Side-chain changes in a minibinder against GltC

This site on the bacterial HTH-type transcriptional regulator GltC posed a mixed chemical problem. Leucines and a phenylalanine lay among charged and hydrogen-bonding groups, so a binder had to cover greasy surface while accommodating its polar neighbors. All structures and binding outcomes here were computed predictions, and none was measured experimentally.

Target sequence: MIELYVLRQFAAFAEAGTLSEAAEILHLSQPALSRNMKKLEEDLGVTLFERKKNKLELNQNGTYVLDLARTLLEDADALAKKVQEFDRKNRTIRLGICAPAPLWTLTPLISQVYPHLSLQTEMESEELLLKHLIDDSYQLIALHEPPAGAEFFCKKCGTETLMFALPQGHRYAKRKNLTFAEMNGENMLLMPDIGFWAFVMDKMPDSRFLTQSDRFSFNELVQASSLPSFITDLSEKYRVTPPGRIYVPISDTEATVSYYLVCKKEKAKEFDELFRLL

Starting binder, 92 residues: LTKQERNEIELVRLLAEQEKAFEEFERIFKEAGLDFNNEDVLDAFEVYLKAFSRVFKLVKESERSPVVMEIIRQAYEIFAKVAALFQAAADQ

The predicted pose of the binder on its target:
């Protein structure tokens, strides 16, 4: 019977080039390694080595077997990792989100209902979220439009309203509301990775958006500069916001959205307790 | 080298790029009379912001060693100079 540890010793010999070097690497006596190389030849029913001058080398069979052995050893090395990944996936809820806010609102509820499961999240377009819900990459998704199709179960899980965060001296600081068009041309600070909210840049094509991904630095720039930024009612509630800004609601209809938590209809009973908390 | 050691070497390089980008922004901003609406100032500031973001992206991928903590400290020290420039512009 071919044994994996013997194949590892064979591969080590092929790499080291001599029995003595391979034996040292493997912490074996040279006679022990030689016996195992002979055992491998016996188990395969062919010779793998030839002696040329005072050196042992692989023959054509040995070179061929080395190629096959490397593939087997790679698969053997991957076995435990693959099983561990499979186990971890079975103990994980994967939530796809269209924007940051559903994570903030849904995490406490998911943790309450499923305290022993891990939660993993990814942000993607709604098209990809639906695709990956269908192929079971996600168990749950949050969309800003209800999905079309009888194969989905969904329930409204919140609302979010976008506002301008203006410095106190801004020309529009006293306005009751503003449109994207009215603020078009203003240079803005922007947090990246905002999901579908990225559409705001298309609504303000004459504006320059200066991005900063670090929340602490973003808040410092907001306080240090006179640059407007965006804020939402949910980001105000769930995130640290800089003081001294005046929030002016955006009256465009696109500035208010509803969120929908979605699963496959066949999985609705599995998530029934979670959906009842919405 | 380990992944952490490679990250630390790269962080030193990225911090130097952040400092260079700040120096260019400072020069251009002062030459423009501290006018933040100047397009050359905005261009230089955006280069600085991108350099700053690259440092912290790699910091997030790194263990918080003494080297990484010193990189963080220096990056925020440079950022404090940015805040001082904005304050000078506001006082003008």
């Amino acid at each position: 019977m071919i044994e994996l540890y013997v194949l590892r010793q064979f591969a080590a010999f092929a790499e080291a080039g001599t029995l003595s070097e391979a034996a040292e690497i493997l912490h074996l006596s040279q006679p022990a390694l030689s016996r195992n190389m002979k055992k491998l030849e016996e188990d395969l029913g062919v010779t793998l080595f030839e002696r040329k001058k005072n050196k042992l080398e692989l023959n054509q069979n040995g070179t061929y077997v080395l190629d096959l052995a490397r593939t087997l050893l790679e698969d053997a090395d991957a076995l435990a990792k693959k099983v561990q990944e499979f186990d971890r996936k079975n103990r994980t809820i994967r939530l796809g989100i269209c924007a940051p806010a559903p994570l903030w609102t849904l995490t406490p509820l998911i943790s309450q209902v499923y305290p022993h499961l891990s939660l993993q999240t990814e942000m993607e377009s709604e098209e990809l979220l639906l695709k990956h819900l269908i192929d079971d990459s996600y168990q749950l998704i949050a969309l800003h439009e209800p999905p079309a199709g009888a194969e989905f179960f969904c329930k409204k899980c919140g609302t979010e309203t976008l506002m301008f965060a203006l410095p106190q001296g801004h020309r529009y600081a006293k306005r009751k509301n503003l449109t994207f068009a009215e603020m078009n041309g203003e240079n803005m600070l922007l947090m990246p990775d905002i999901g579908f909210w990225a559409f705001v840049m298309d609504k303000m094509p004459d504006s320059r958006f200066l991005t900063q991904s670090d929340r602490f630095s973003f808040n410092e720039l907001v306080q240090a500069s006179s640059l407007p930024s965006f804020i939402t009612d949910l980001s105000e509630k769930y995130r640290v916001t800089p003081p001294g800004r005046i929030y002016v609601p955006i009256s465009d209809t696109e500035a208010t959205v509803s969120y929908y938590l979605v699963c496959k209809k066949e999985k609705a009973k599995e998530f029934d307790e979670l959906f009842r908390l919405l | 080298l380990t992944k952490q050691e490679r990250n630390e070497i790269e962080l030193v390089r990225l911090l130097a790029e952040q400092e260079k980008a700040f120096e260019e922004f400072e020069r251009i901003f002062k030459e423009a009379g501290l006018d933040f609406n100047n397009e050359d100032v905005l261009d230089a500031f955006e280069v600085y912001l991108k350099a700053f973001s690259r440092v912290f992206k790699l910091v997030k991928e790194s263990e918080r060693s003494p080297v990484v903590m010193e990189i963080i400290r220096q990056a925020y020290e440079i950022f404090a100079k940015v805040a001082a420039l904005f304050q000078a512009a506001a006082d003008q």

Helix 2 of the binder lay against the target strand running from R208 to Q212, while helix 3 met the target helix bearing F216, E220, L221 and A224. Each mutant was made from the current lead, initially the starting binder, and compared with it.

S53→R replaced a helix 2 serine that hydrogen-bonded to target Q212. For this mutant, predicted association was disfavored relative to the current lead. The arginine hydrogen-bonded to the side chain and backbone of target T211 and rested against S213. These contacts apparently did not repay the lost Q212 bond and the cost of confining a long, charged side chain.

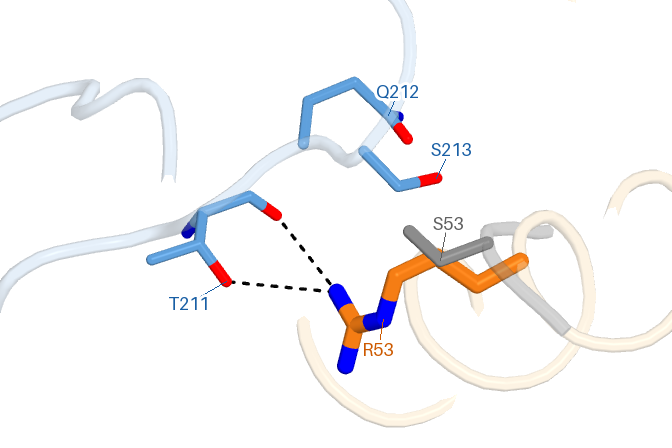
S53→R near target T211, Q212 and S213, with the old side chain gray, the new one orange and target residues blue. The close-ups each come from a single predicted structure, whose polar contacts are dashed; the text counts only contacts that most of the models share.

L42→Q put an amide in place of a helix 2 leucine that lay against target N187 and R208. The variant was predicted to bind far less avidly than the current lead. No reliable bound arrangement emerged, so new contacts could not be assigned. The leucine probably supplied nonpolar packing that glutamine could not match.

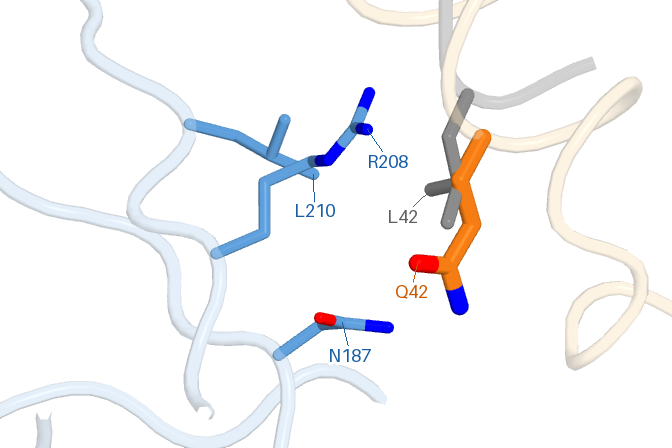
L42→Q with target N187, R208 and L210.

L42→S placed a small hydroxyl side chain at the same position beside target N187 and R208. The binder's modelled hold loosened sharply. Its placement on the target was uncertain, but losing both bulk and hydrophobic surface was a plausible cause.

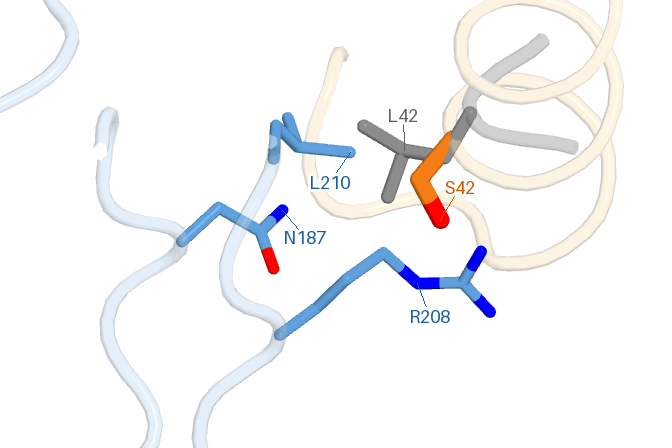
L42→S with target N187, R208 and L210.

S53→Q exchanged the serine bonded to target Q212 for a longer, neutral polar residue. The computed result was essentially no net effect on binding, and serine was kept. Glutamine only grazed target T211, Q212 and S213, suggesting that the serine's hydrogen bond was dispensable in this background.

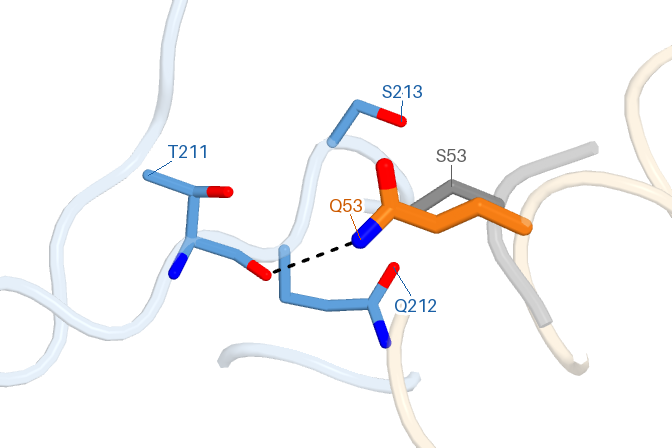
S53→Q with target T211, Q212 and S213.

F86→S removed a helix 3 ring that covered target A224 and S225. Association was predicted to be less favorable than for the current lead. The serine hydrogen-bonded to the A224 backbone and still touched S225. Elsewhere, binder F45 and A83 gained contact with target L227 and A224, respectively, while binder F36 lost target L210. The new contacts seemed a poor trade for a broad aromatic surface.

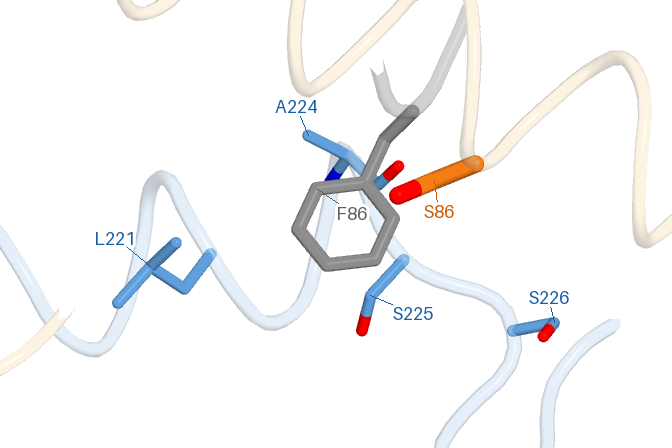
F86→S with target L221, A224, S225 and S226.

L42→D introduced a carboxylate where leucine had met target N187 and R208. This mutant was expected to bind much less avidly than the current lead, and it yielded no trustworthy complex. Although aspartate can pair with arginine, this result, together with those for glutamine and serine, implied that the position needed hydrophobic packing.

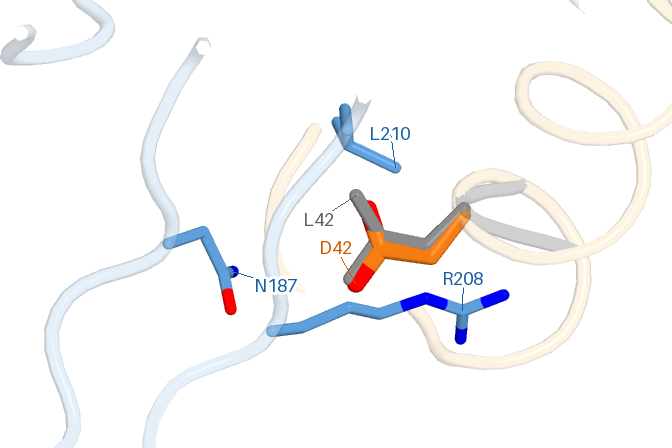
L42→D, laid onto the earlier design's pose, with target N187, R208 and L210.

A83→Y enlarged a helix 3 alanine that scarcely reached target A224. The predicted hold was about unchanged, and alanine stayed. Tyrosine leaned on target E220 and A224, and binder F52 picked up target D214. The added contacts brought no evident benefit, perhaps because partly covering a charged glutamate offset the packing.

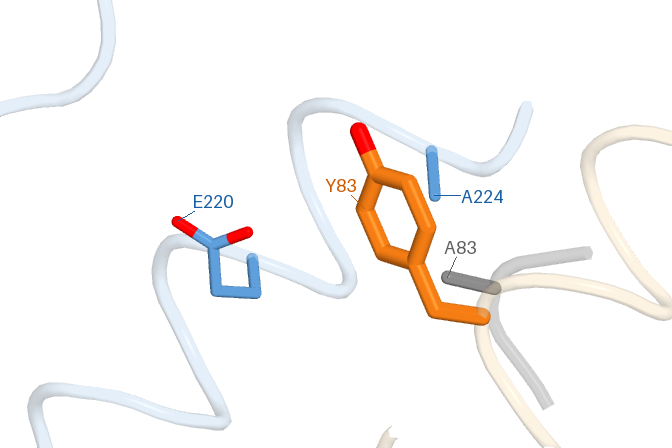
A83→Y with target E220 and A224.

E39→L removed a helix 2 glutamate that formed a salt bridge with target R208. Little net effect on modelled binding followed, and the change was not carried forward. Leucine made only glancing contact with R208. Binder D43 and E46 also paired with that arginine, which probably made E39 expendable.

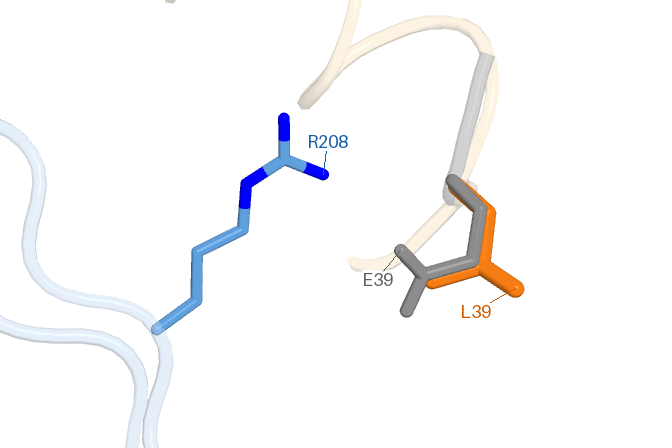
E39→L with target R208.

F52→N put a small amide in place of a helix 2 ring that sat against target S217. For the binder carrying it, predicted association was favored, and this mutant became the current lead. Asparagine hydrogen-bonded to S217, and binder F56 gained packing against target D214. The serine hydroxyl was likely better served by a polar partner than by a phenyl ring.

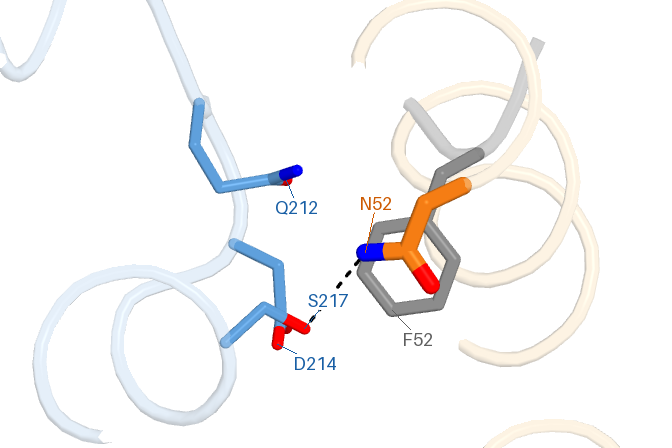
F52→N with target Q212, D214 and S217.

L49→F enlarged a helix 2 leucine that, in the current lead, touched target L210 and L221 and hydrogen-bonded through its backbone to Q212. The variant was predicted to bind far less avidly. Phenylalanine contacted target L189, L210, T211, Q212 and L221, but the backbone bond was gone. The ring may have been too bulky to let the helix seat properly, despite touching more of the target.

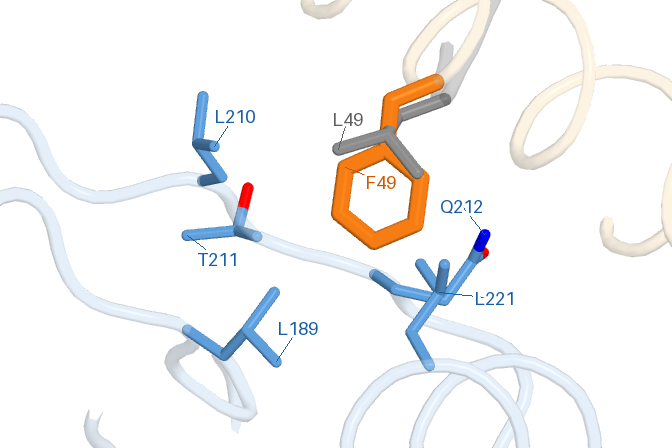
L49→F with target L189, L210, T211, Q212 and L221.

Y76→R replaced a helix 3 tyrosine resting on target F216. The computed hold tightened, and the change joined F52→N in the current lead. Arginine also rested on F216, so the contacts alone did not explain the gain. Attraction between its positive charge and the aromatic ring was one possibility.

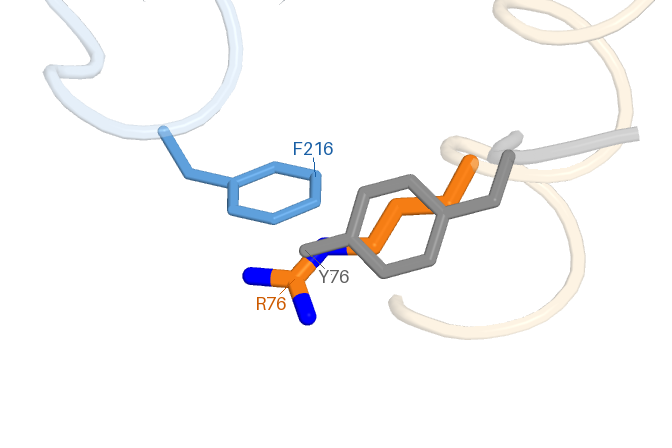
Y76→R with target F216.

S53→A deleted a hydroxyl that by now hydrogen-bonded to target Q212 and to both the side chain and backbone of S213. What followed was a large impairment of predicted binding. Alanine hardly reached S213, and the bonds from binder L49 to target Q212 and from binder N52 to target S217 disappeared. Binder R76 gained a salt bridge to target D214, and binder F79 and F86 gained packing on target S217 and L221, respectively. The serine appeared to organize a polar network in this lead. Glutamine had been tolerated earlier, but it was polar and had replaced a less connected serine.

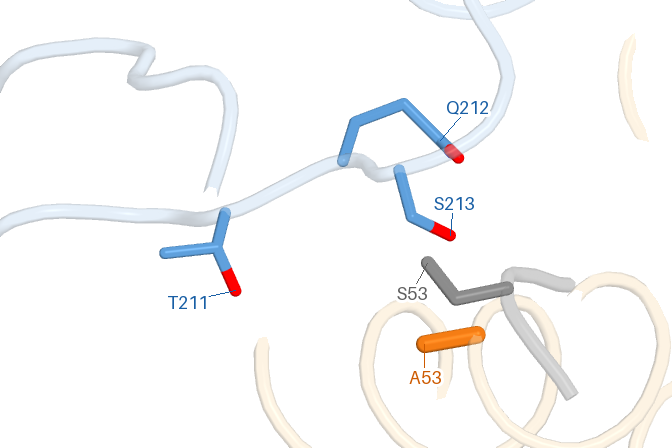
S53→A with target T211, Q212 and S213.

F79→H altered a helix 3 ring that lay on target E220 and L221. Modelled association was favored over the current lead, and the change was kept. Histidine retained both contacts, pressed against target S217 and hydrogen-bonded to its backbone, although binder L49 lost its backbone bond to target Q212. Imidazole probably suited this partly polar spot by combining flat packing with hydrogen bonding.

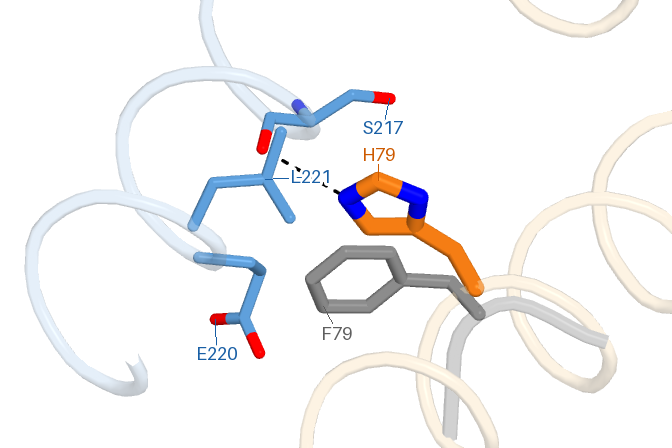
F79→H with target S217, E220 and L221.

F45→W enlarged a helix 2 ring that contacted target L210 and L221. This variant was expected to bind far less avidly than the current lead. It could not be placed on the target with confidence, leaving no contacts to interpret. The indole may have been too large for the space beside the leucines.

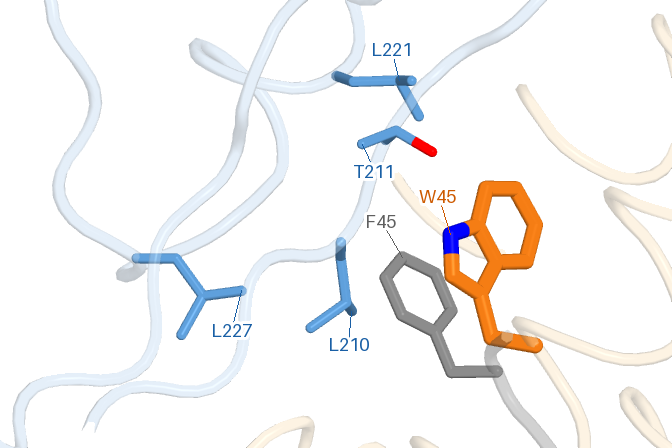
F45→W with target L210, T211, L221 and L227.

The best design of the series carried F52→N + Y76→R + F79→H. Its predicted binding ranked far above that of the start, and its interface was modelled with confidence.

Final binder: LTKQERNEIELVRLLAEQEKAFEEFERIFKEAGLDFNNEDVLDAFEVYLKANSRVFKLVKESERSPVVMEIIRQAREIHAKVAALFQAAADQ

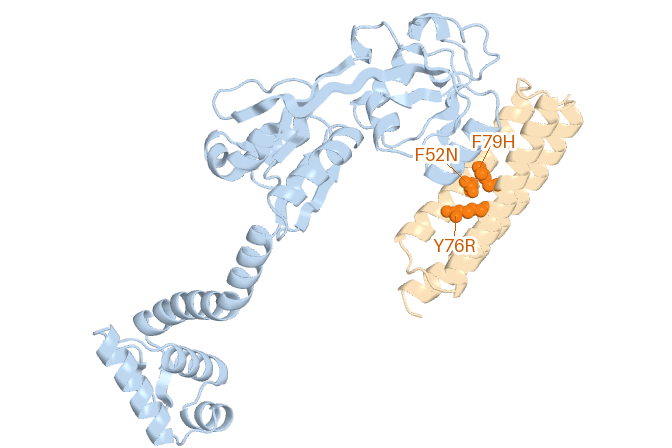
The whole final complex, with the target pale blue, the binder pale orange and the side chains that differ from the start as orange spheres.

Overall, the predictions favored closely fitted hydrophobic side chains on the binder: L42 against target N187 and R208, F45 and L49 around target L210, and F86 over target A224 and S225. Between these patches they favored hydrogen bonding, with binder N52, S53 and H79 engaging target Q212, S213 and S217, and they preferred arginine to tyrosine at position 76 beside target F216. Binder acids surrounded target R208, although E39 could be spared, and extra bulk at binder position 83 added little. The changes to avoid were polar residues at 42, serine at 86, larger rings at 45 or 49, and arginine or alanine at 53.